# Reshaping a minibinder against an isochorismatase

The target is a protein from Bacilli annotated as a vibriobactin-specific isochorismatase, possibly a single domain of it.

Target sequence: MIWLDKTRYSAFAGTNLAILLKERNIEEVHLVGVCTDICILHTAVDAYNLGISTVIYANAVASFDAAGHDWALRHFEHTLGATVVK

Its site includes the strands around W3 and H30, helices bearing L17 and I40, and a loop from N59 to F64. The 63-residue binder meets it with two strands and two helices.

Starting binder: SEEEFVKEIEKLFDKFPDADGKAAIIAVTPNGRVKIALNREEARAARKEVVEELREALKELKQ

In silico complex, binder last:
Amino acid sequence: MIWLDKTRYSAFAGTNLAILLKERNIEEVHLVGVCTDICILHTAVDAYNLGISTVIYANAVASFDAAGHDWALRHFEHTLGATVVK
Amino acid sequence: SEEEFVKEIEKLFDKFPDADGKAAIIAVTPNGRVKIALNREEARAARKEVVEELREALKELKQ
Repeated sequence: MIWLDKTRYSAFAGTNLAILLKERNIEEVHLVGVCTDICILHTAVDAYNLGISTVIYANAVASFDAAGHDWALRHFEHTLGATVVK
Repeated sequence: SEEEFVKEIEKLFDKFPDADGKAAIIAVTPNGRVKIALNREEARAARKEVVEELREALKELKQ
């Protein structure tokens, strides 16, 4: 069981997440949690920049801001090339 | 709805993505913690705690 303490919005920031994923030959990450347009967004952007495929579960991410949530889901799919499961 | 949110997370942790061992689940919680499951066994071990933390996070968002 692996828990990491992140220091910024991205799960990669200030953690050994990238190293862990590389050691295990992980090529695809499945994201759930909060907030869609904050921590999830920043994490998905970092994964994109590392060449890691992302899958976002629209019903398993949430935000304070419905408009921000909807924008982020479109951004994941259309700009980051992520798979968004609805 | 809270129940759809929880059910989707439970489904993901129970069935773990089939990607020839190349998939991980990353759960981002509001308390600055990140849970990573690198395989099916880790996902099953973490399921209850992750679901409880994310259910609480969703309730706090909806207040």

Nothing was measured: the structures and all effects on binding are computed. Each variant is made from the incumbent, the best design so far, and compared with it. Replacements come in groups, so explanations are inferences. Below, positions belong to the binder, and names such as W3 to the target.

1. The first variant changes L to I at position 12, V to I at 28, K to F at 35 and E to D at 42. It ranks better and becomes the incumbent. On the first strand, isoleucine 28 keeps valine's contacts and reaches T43, perhaps filling the space more fully. Phenylalanine 35 offers an aromatic face to M1, I2 and W3, where lysine lay. Aspartate 42 hydrogen-bonds to the M1 backbone, while position 12 stays against Y57.

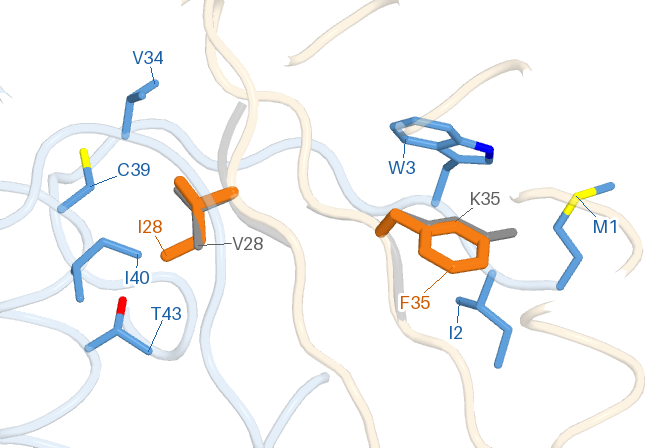
V to I at 28 and K to F at 35 near target W3, I40 and T43, with old side chains gray, new ones orange and target residues blue. These views use one predicted model apiece and draw its polar contacts as dashes; only those that persist from model to model count as bonds in the text.

2. With I to L at position 9, T to F at 29 and L to P at 38, the design comes out ahead in the prediction, and all are carried forward. Leucine 9, in the first helix, touches V32 as well as A60, plausibly fitting this nonpolar patch more closely. Phenylalanine 29 replaces threonine against W3. Proline 38 gives up L20 and I26 but may stiffen its loop.

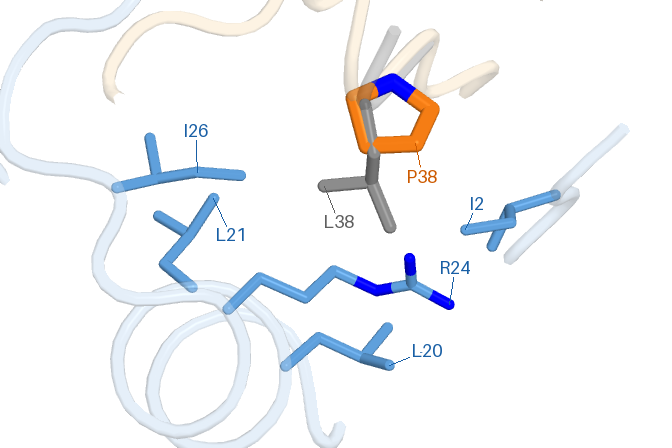
L to P at 38, with target I2, L20, R24 and I26.

3. Changing F to Y at position 16, I to T at 25, I to L at 28 and F to R at 35 yields a variant that ranks worse. Leucine 28 misses T43, suggesting that branching matters as well as size. Arginine 35 retains M1 and W3 but brings charge to nonpolar neighbours. Positions 16 and 25 have little target contact before or after.

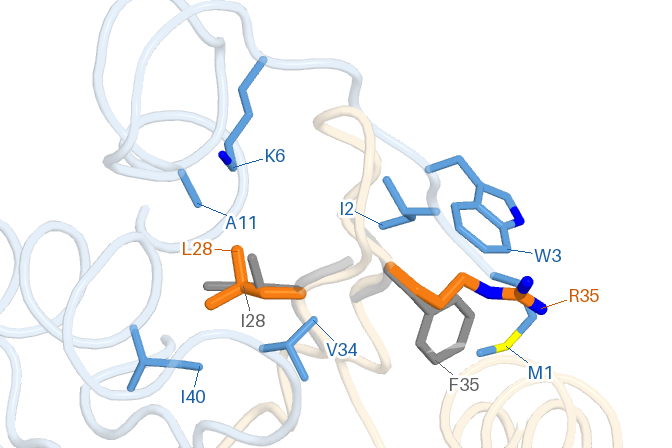
I to L at 28 and F to R at 35, with target M1, W3 and I40.

4. L to K at position 9, K to F at 22 and A to V at 24 rank far worse. Lysine 9 trades packing against V32 and A60 for a hydrogen bond to the N59 backbone, and position 5 loses A60 and V61, so the first helix may be unseated. Positions 22 and 24 preserve their backbone bonds, the former losing its packing against E27 and the latter adding V29.

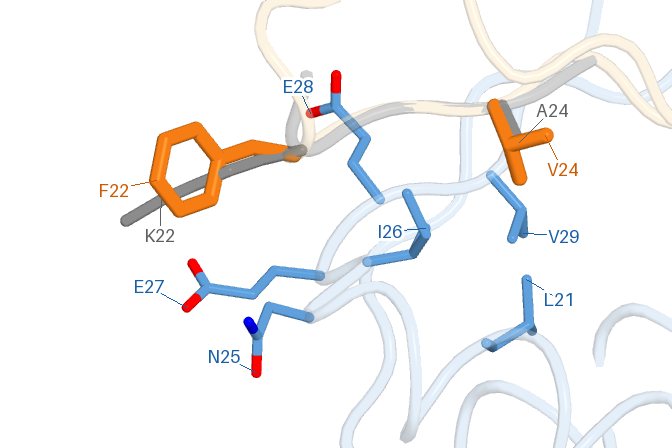
A to V at 24 and K to F at 22, with target I26, E27, E28 and V29.

5. This variant takes F to Y at position 5, R to K at 33 and F to W at 35, and comes out behind in the prediction. Tyrosine 5 loses V61, possibly because its hydroxyl suits that nonpolar spot poorly. Lysine 33 gains a salt bridge with D5, which does not rescue the group. Tryptophan 35 keeps the same partners.

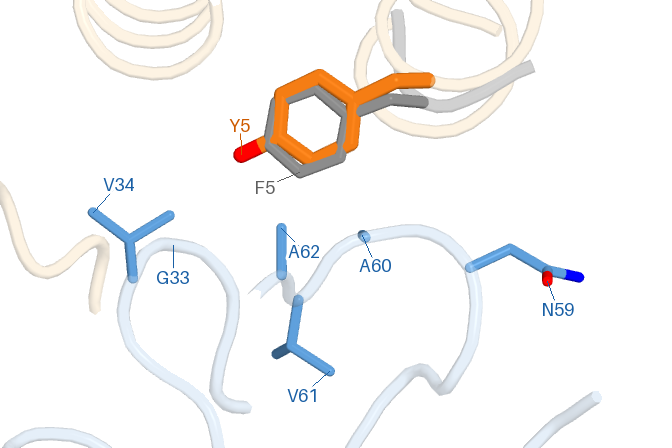
F to Y at 5, with target A60 and V61.

6. After I to Y at position 26, P to W at 30, F to L at 35 and I to W at 36, the design ranks far worse. Tyrosine 26 adds L21, tryptophan 30 reaches F64, and tryptophan 36 exchanges L17 for L20 and R24. Leucine 35 still touches M1 and W3. The rings may crowd the space around L17 that both isoleucines shared, so extra contacts need not mean better fit.

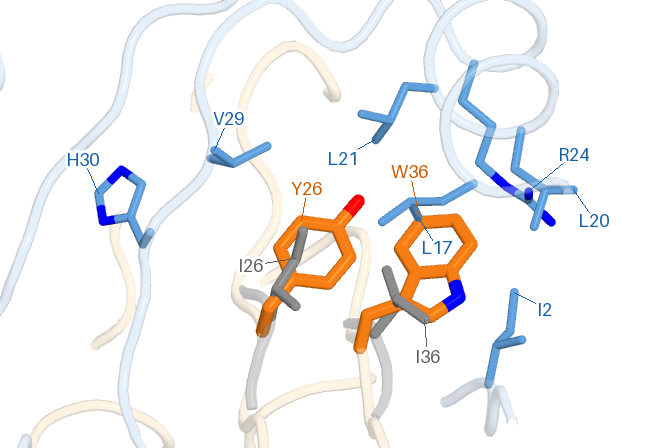
I to Y at 26 and I to W at 36, with target L17, L20, L21 and R24.

7. A to I at position 23 and A to K at 24 leave the variant far behind in the prediction. Isoleucine 23 now rests against H30, and lysine 24 keeps alanine's contacts, but position 38 loses I2 and R24. Added bulk may displace that loop, though the contacts explain little of so large a drop.

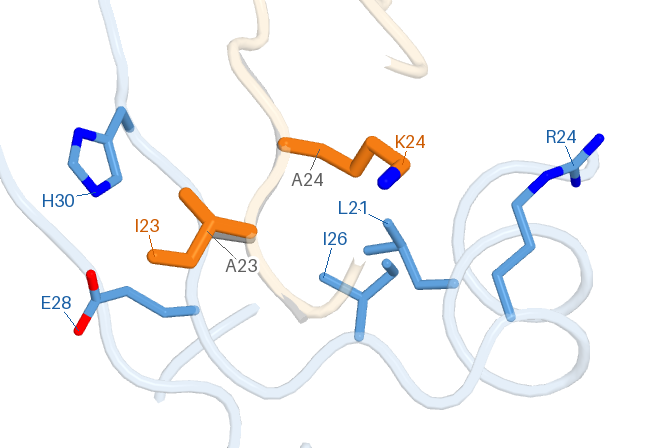
A to K at 24 and A to I at 23, with target I26, E28 and H30.

8. The pair I to L at position 25 and L to Y at 58 ranks better, making a new incumbent. Where isoleucine only grazed H30 and V32, leucine lies against both, and tyrosine 58 in the second helix settles onto A62. Both appear to cover surface previously left loose. Position 28 meanwhile exchanges C39 for A11.

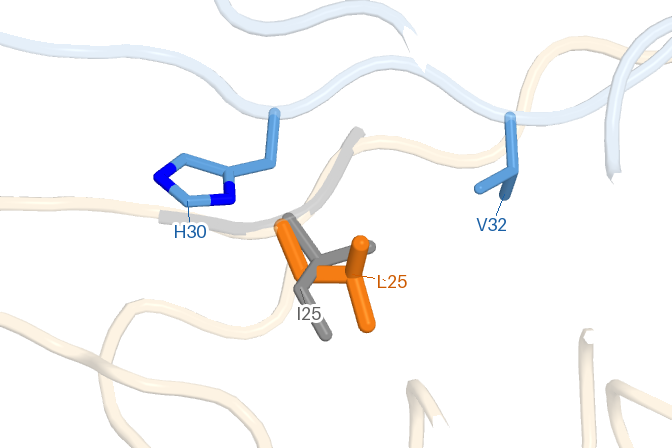
I to L at 25, with target H30 and V32.

9. With F to N at position 13 and P to L at 17, the variant ranks far worse. Asparagine loses phenylalanine's faint touch on V32, and leucine loses proline's contact with H30. These modest interface losses suggest that the old residues may also support the binder's own shape.

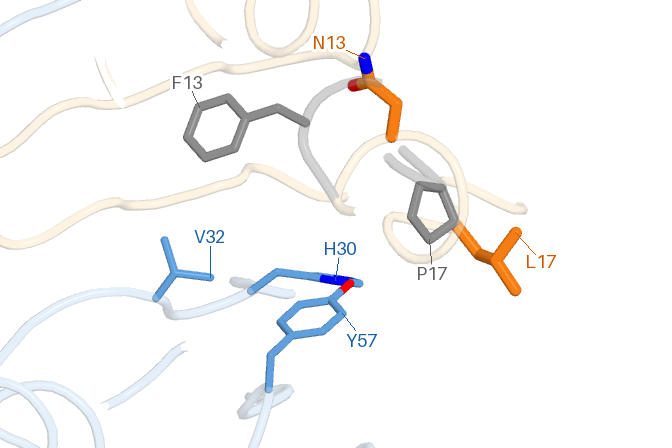
P to L at 17 and F to N at 13, with target H30, V32 and Y57.

10. P to I at position 17 and L to A at 61 come out behind in the prediction. Position 17 again leaves H30, and position 22 loses its backbone bonds to E27 and E28, consistent with proline organizing the loop. Alanine 61 reaches only F64, whereas leucine also covered V34, A62 and S63.

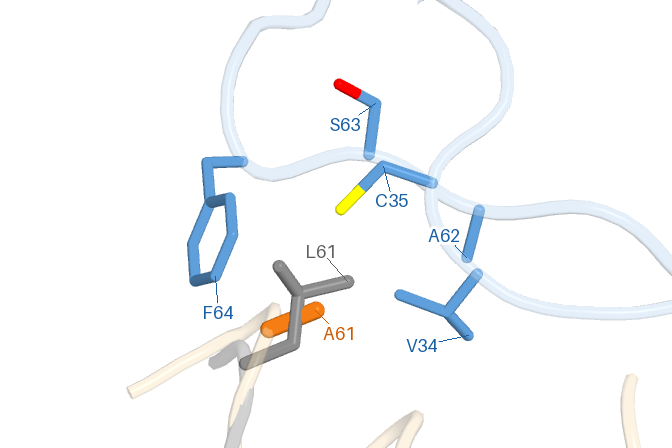
L to A at 61, with target V34, A62, S63 and F64.

11. Here I to K at position 12, F to L at 16, I to A at 26 and V to T at 34 give a design that ranks far worse. Alanine 26 keeps its backbone bonds but abandons L17, V29 and L31, probably leaving a hydrophobic cavity. Lysine 12 loses V32 and threonine 34 loses K6, while position 16 stays on H30.

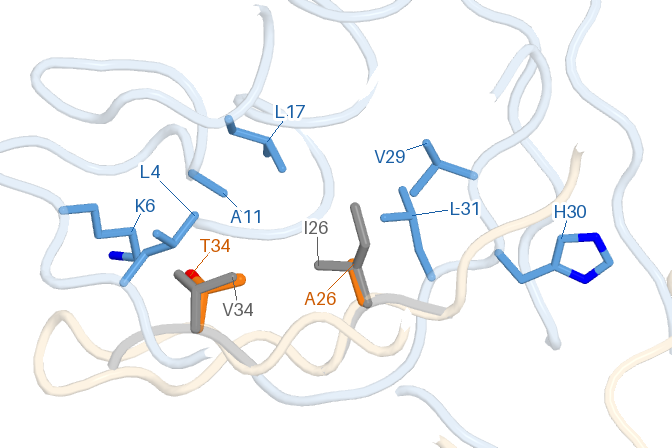
I to A at 26 and V to T at 34, with target K6, L17, V29 and L31.

12. L to V at position 9, L to E at 25, E to T at 53 and L to G at 61 fall far behind in the prediction. Glycine 61, lacking a side chain, makes no lasting target contact. Glutamate 25 loses V32, an unlikely partner for a charge. Positions 9 and 53 retain their neighbours.

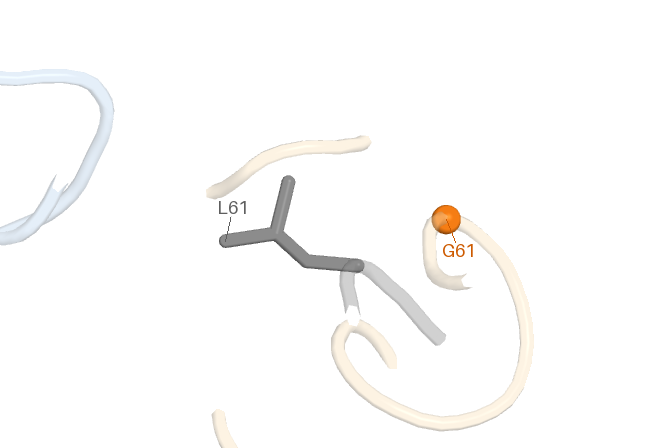
L to G at 61, with the old binder laid onto the new pose and no target residue close enough to draw.

13. A variant with I to V at position 28, F to K at 35 and P to V at 38 ranks worse. Valine 28 holds I40 but loses A11 and T43, as if too short. Lysine 35 touches M1 and W3 without an aromatic face, and valine 38 exchanges I2 for I26.

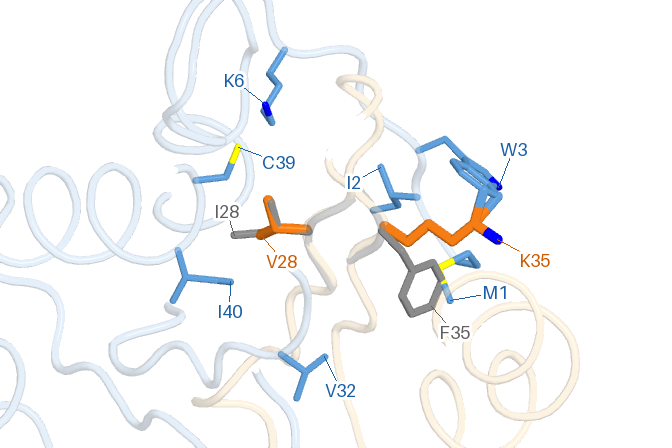
I to V at 28 and F to K at 35, with target M1, W3 and I40.

14. Replacing L with P at position 9 and E with Q at 53 puts the design behind in the prediction. Proline, which tends to disrupt helices, leaves V32 and A60, and positions 5 and 8 lose their hold on the neighbouring target loop. Glutamine 53 only brushes W3, which glutamate lay against.

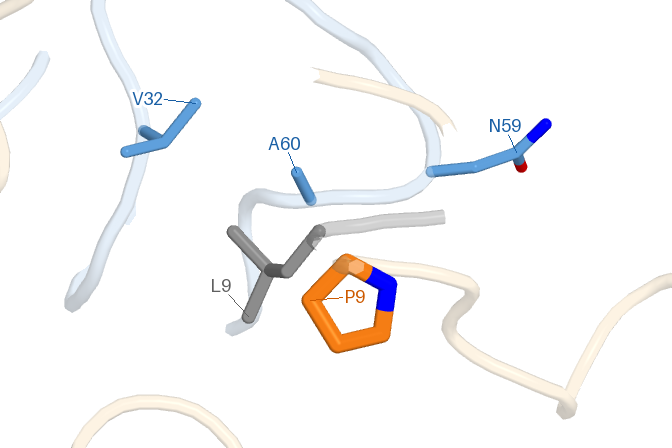
L to P at 9, with target V32, N59 and A60.

15. I to F at position 12 and L to H at 25 rank far worse. Phenylalanine 12 adds H30 to its partners V32 and Y57, but position 16 loses H30, suggesting competition for space. The more polar histidine 25 keeps H30 and loses V32.

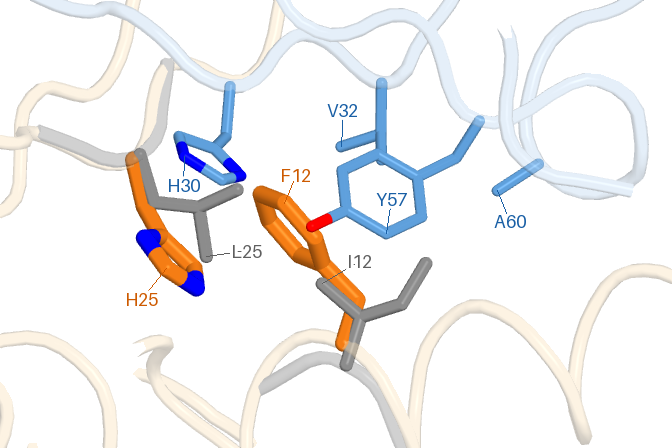
I to F at 12 and L to H at 25, with target H30, V32 and Y57.

16. L to K at position 9, F to W at 16, A to E at 27 and I to V at 28 come out far behind in the prediction. Lysine 9 keeps its packing and bonds to the A60 backbone, and tryptophan 16 adds a hydrogen bond to H30. However, lysine 9 and glutamate 27 both bring charge against V32, which may be costly, and valine 28 again loses A11 and T43.

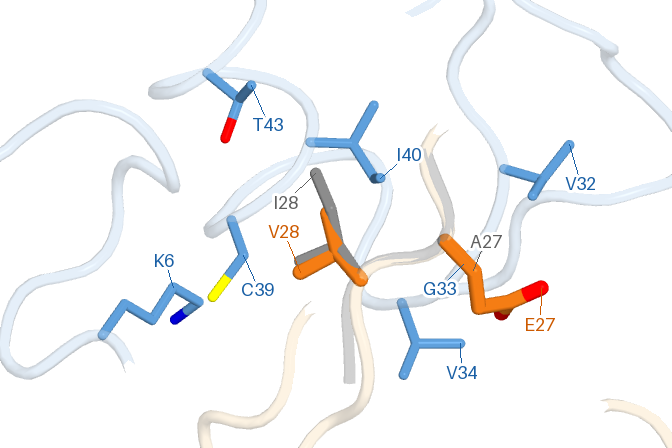
I to V at 28 and A to E at 27, with target V32, I40 and T43.

The best design overall is variant 8, which carries the replacements from variants 1 and 2 along with its own. It ranks far better than the start, and its interface is predicted with confidence.

Final binder: SEEEFVKELEKIFDKFPDADGKAALIAIFPNGRVFIAPNREDARAARKEVVEELREAYKELKQ

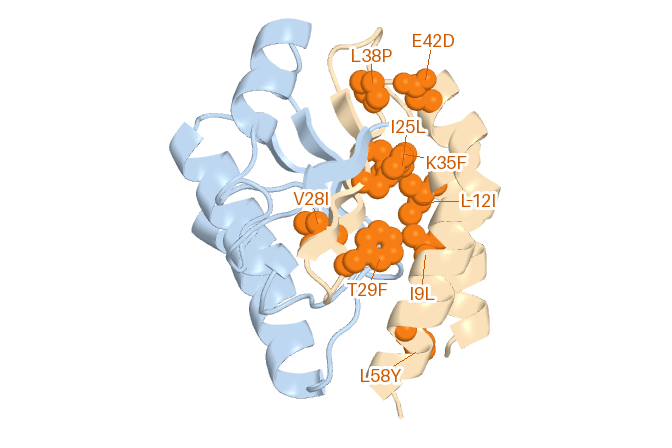
The whole final complex, with the target pale blue, the binder pale orange and side chains that differ from the start as orange spheres.

The predictions favor a binder whose strands pair with the target's backbone, positions 22 to 28 along E27 to V34 and positions 32 to 36 along I2 to K6. Backbone bonds persist in many losing variants, so side-chain fit appears decisive. The preferred residues are isoleucine at 26 and 36 around L17, isoleucine at 28 against I40 and T43, and phenylalanine at 29 and 35 beside W3. Around V32, A60 and V61, the predictions favor phenylalanine at 5, leucine at 9 and 25, and isoleucine at 12. They also favor tyrosine at 58 and leucine at 61 near A62, proline at 17 and 38, and alanine at 24.

Although no replacement was tested alone, the predictions argue against charge beside V32, large rings at 12, 26 or 36, shortened side chains at 26, 28 or 61, and proline within the first helix.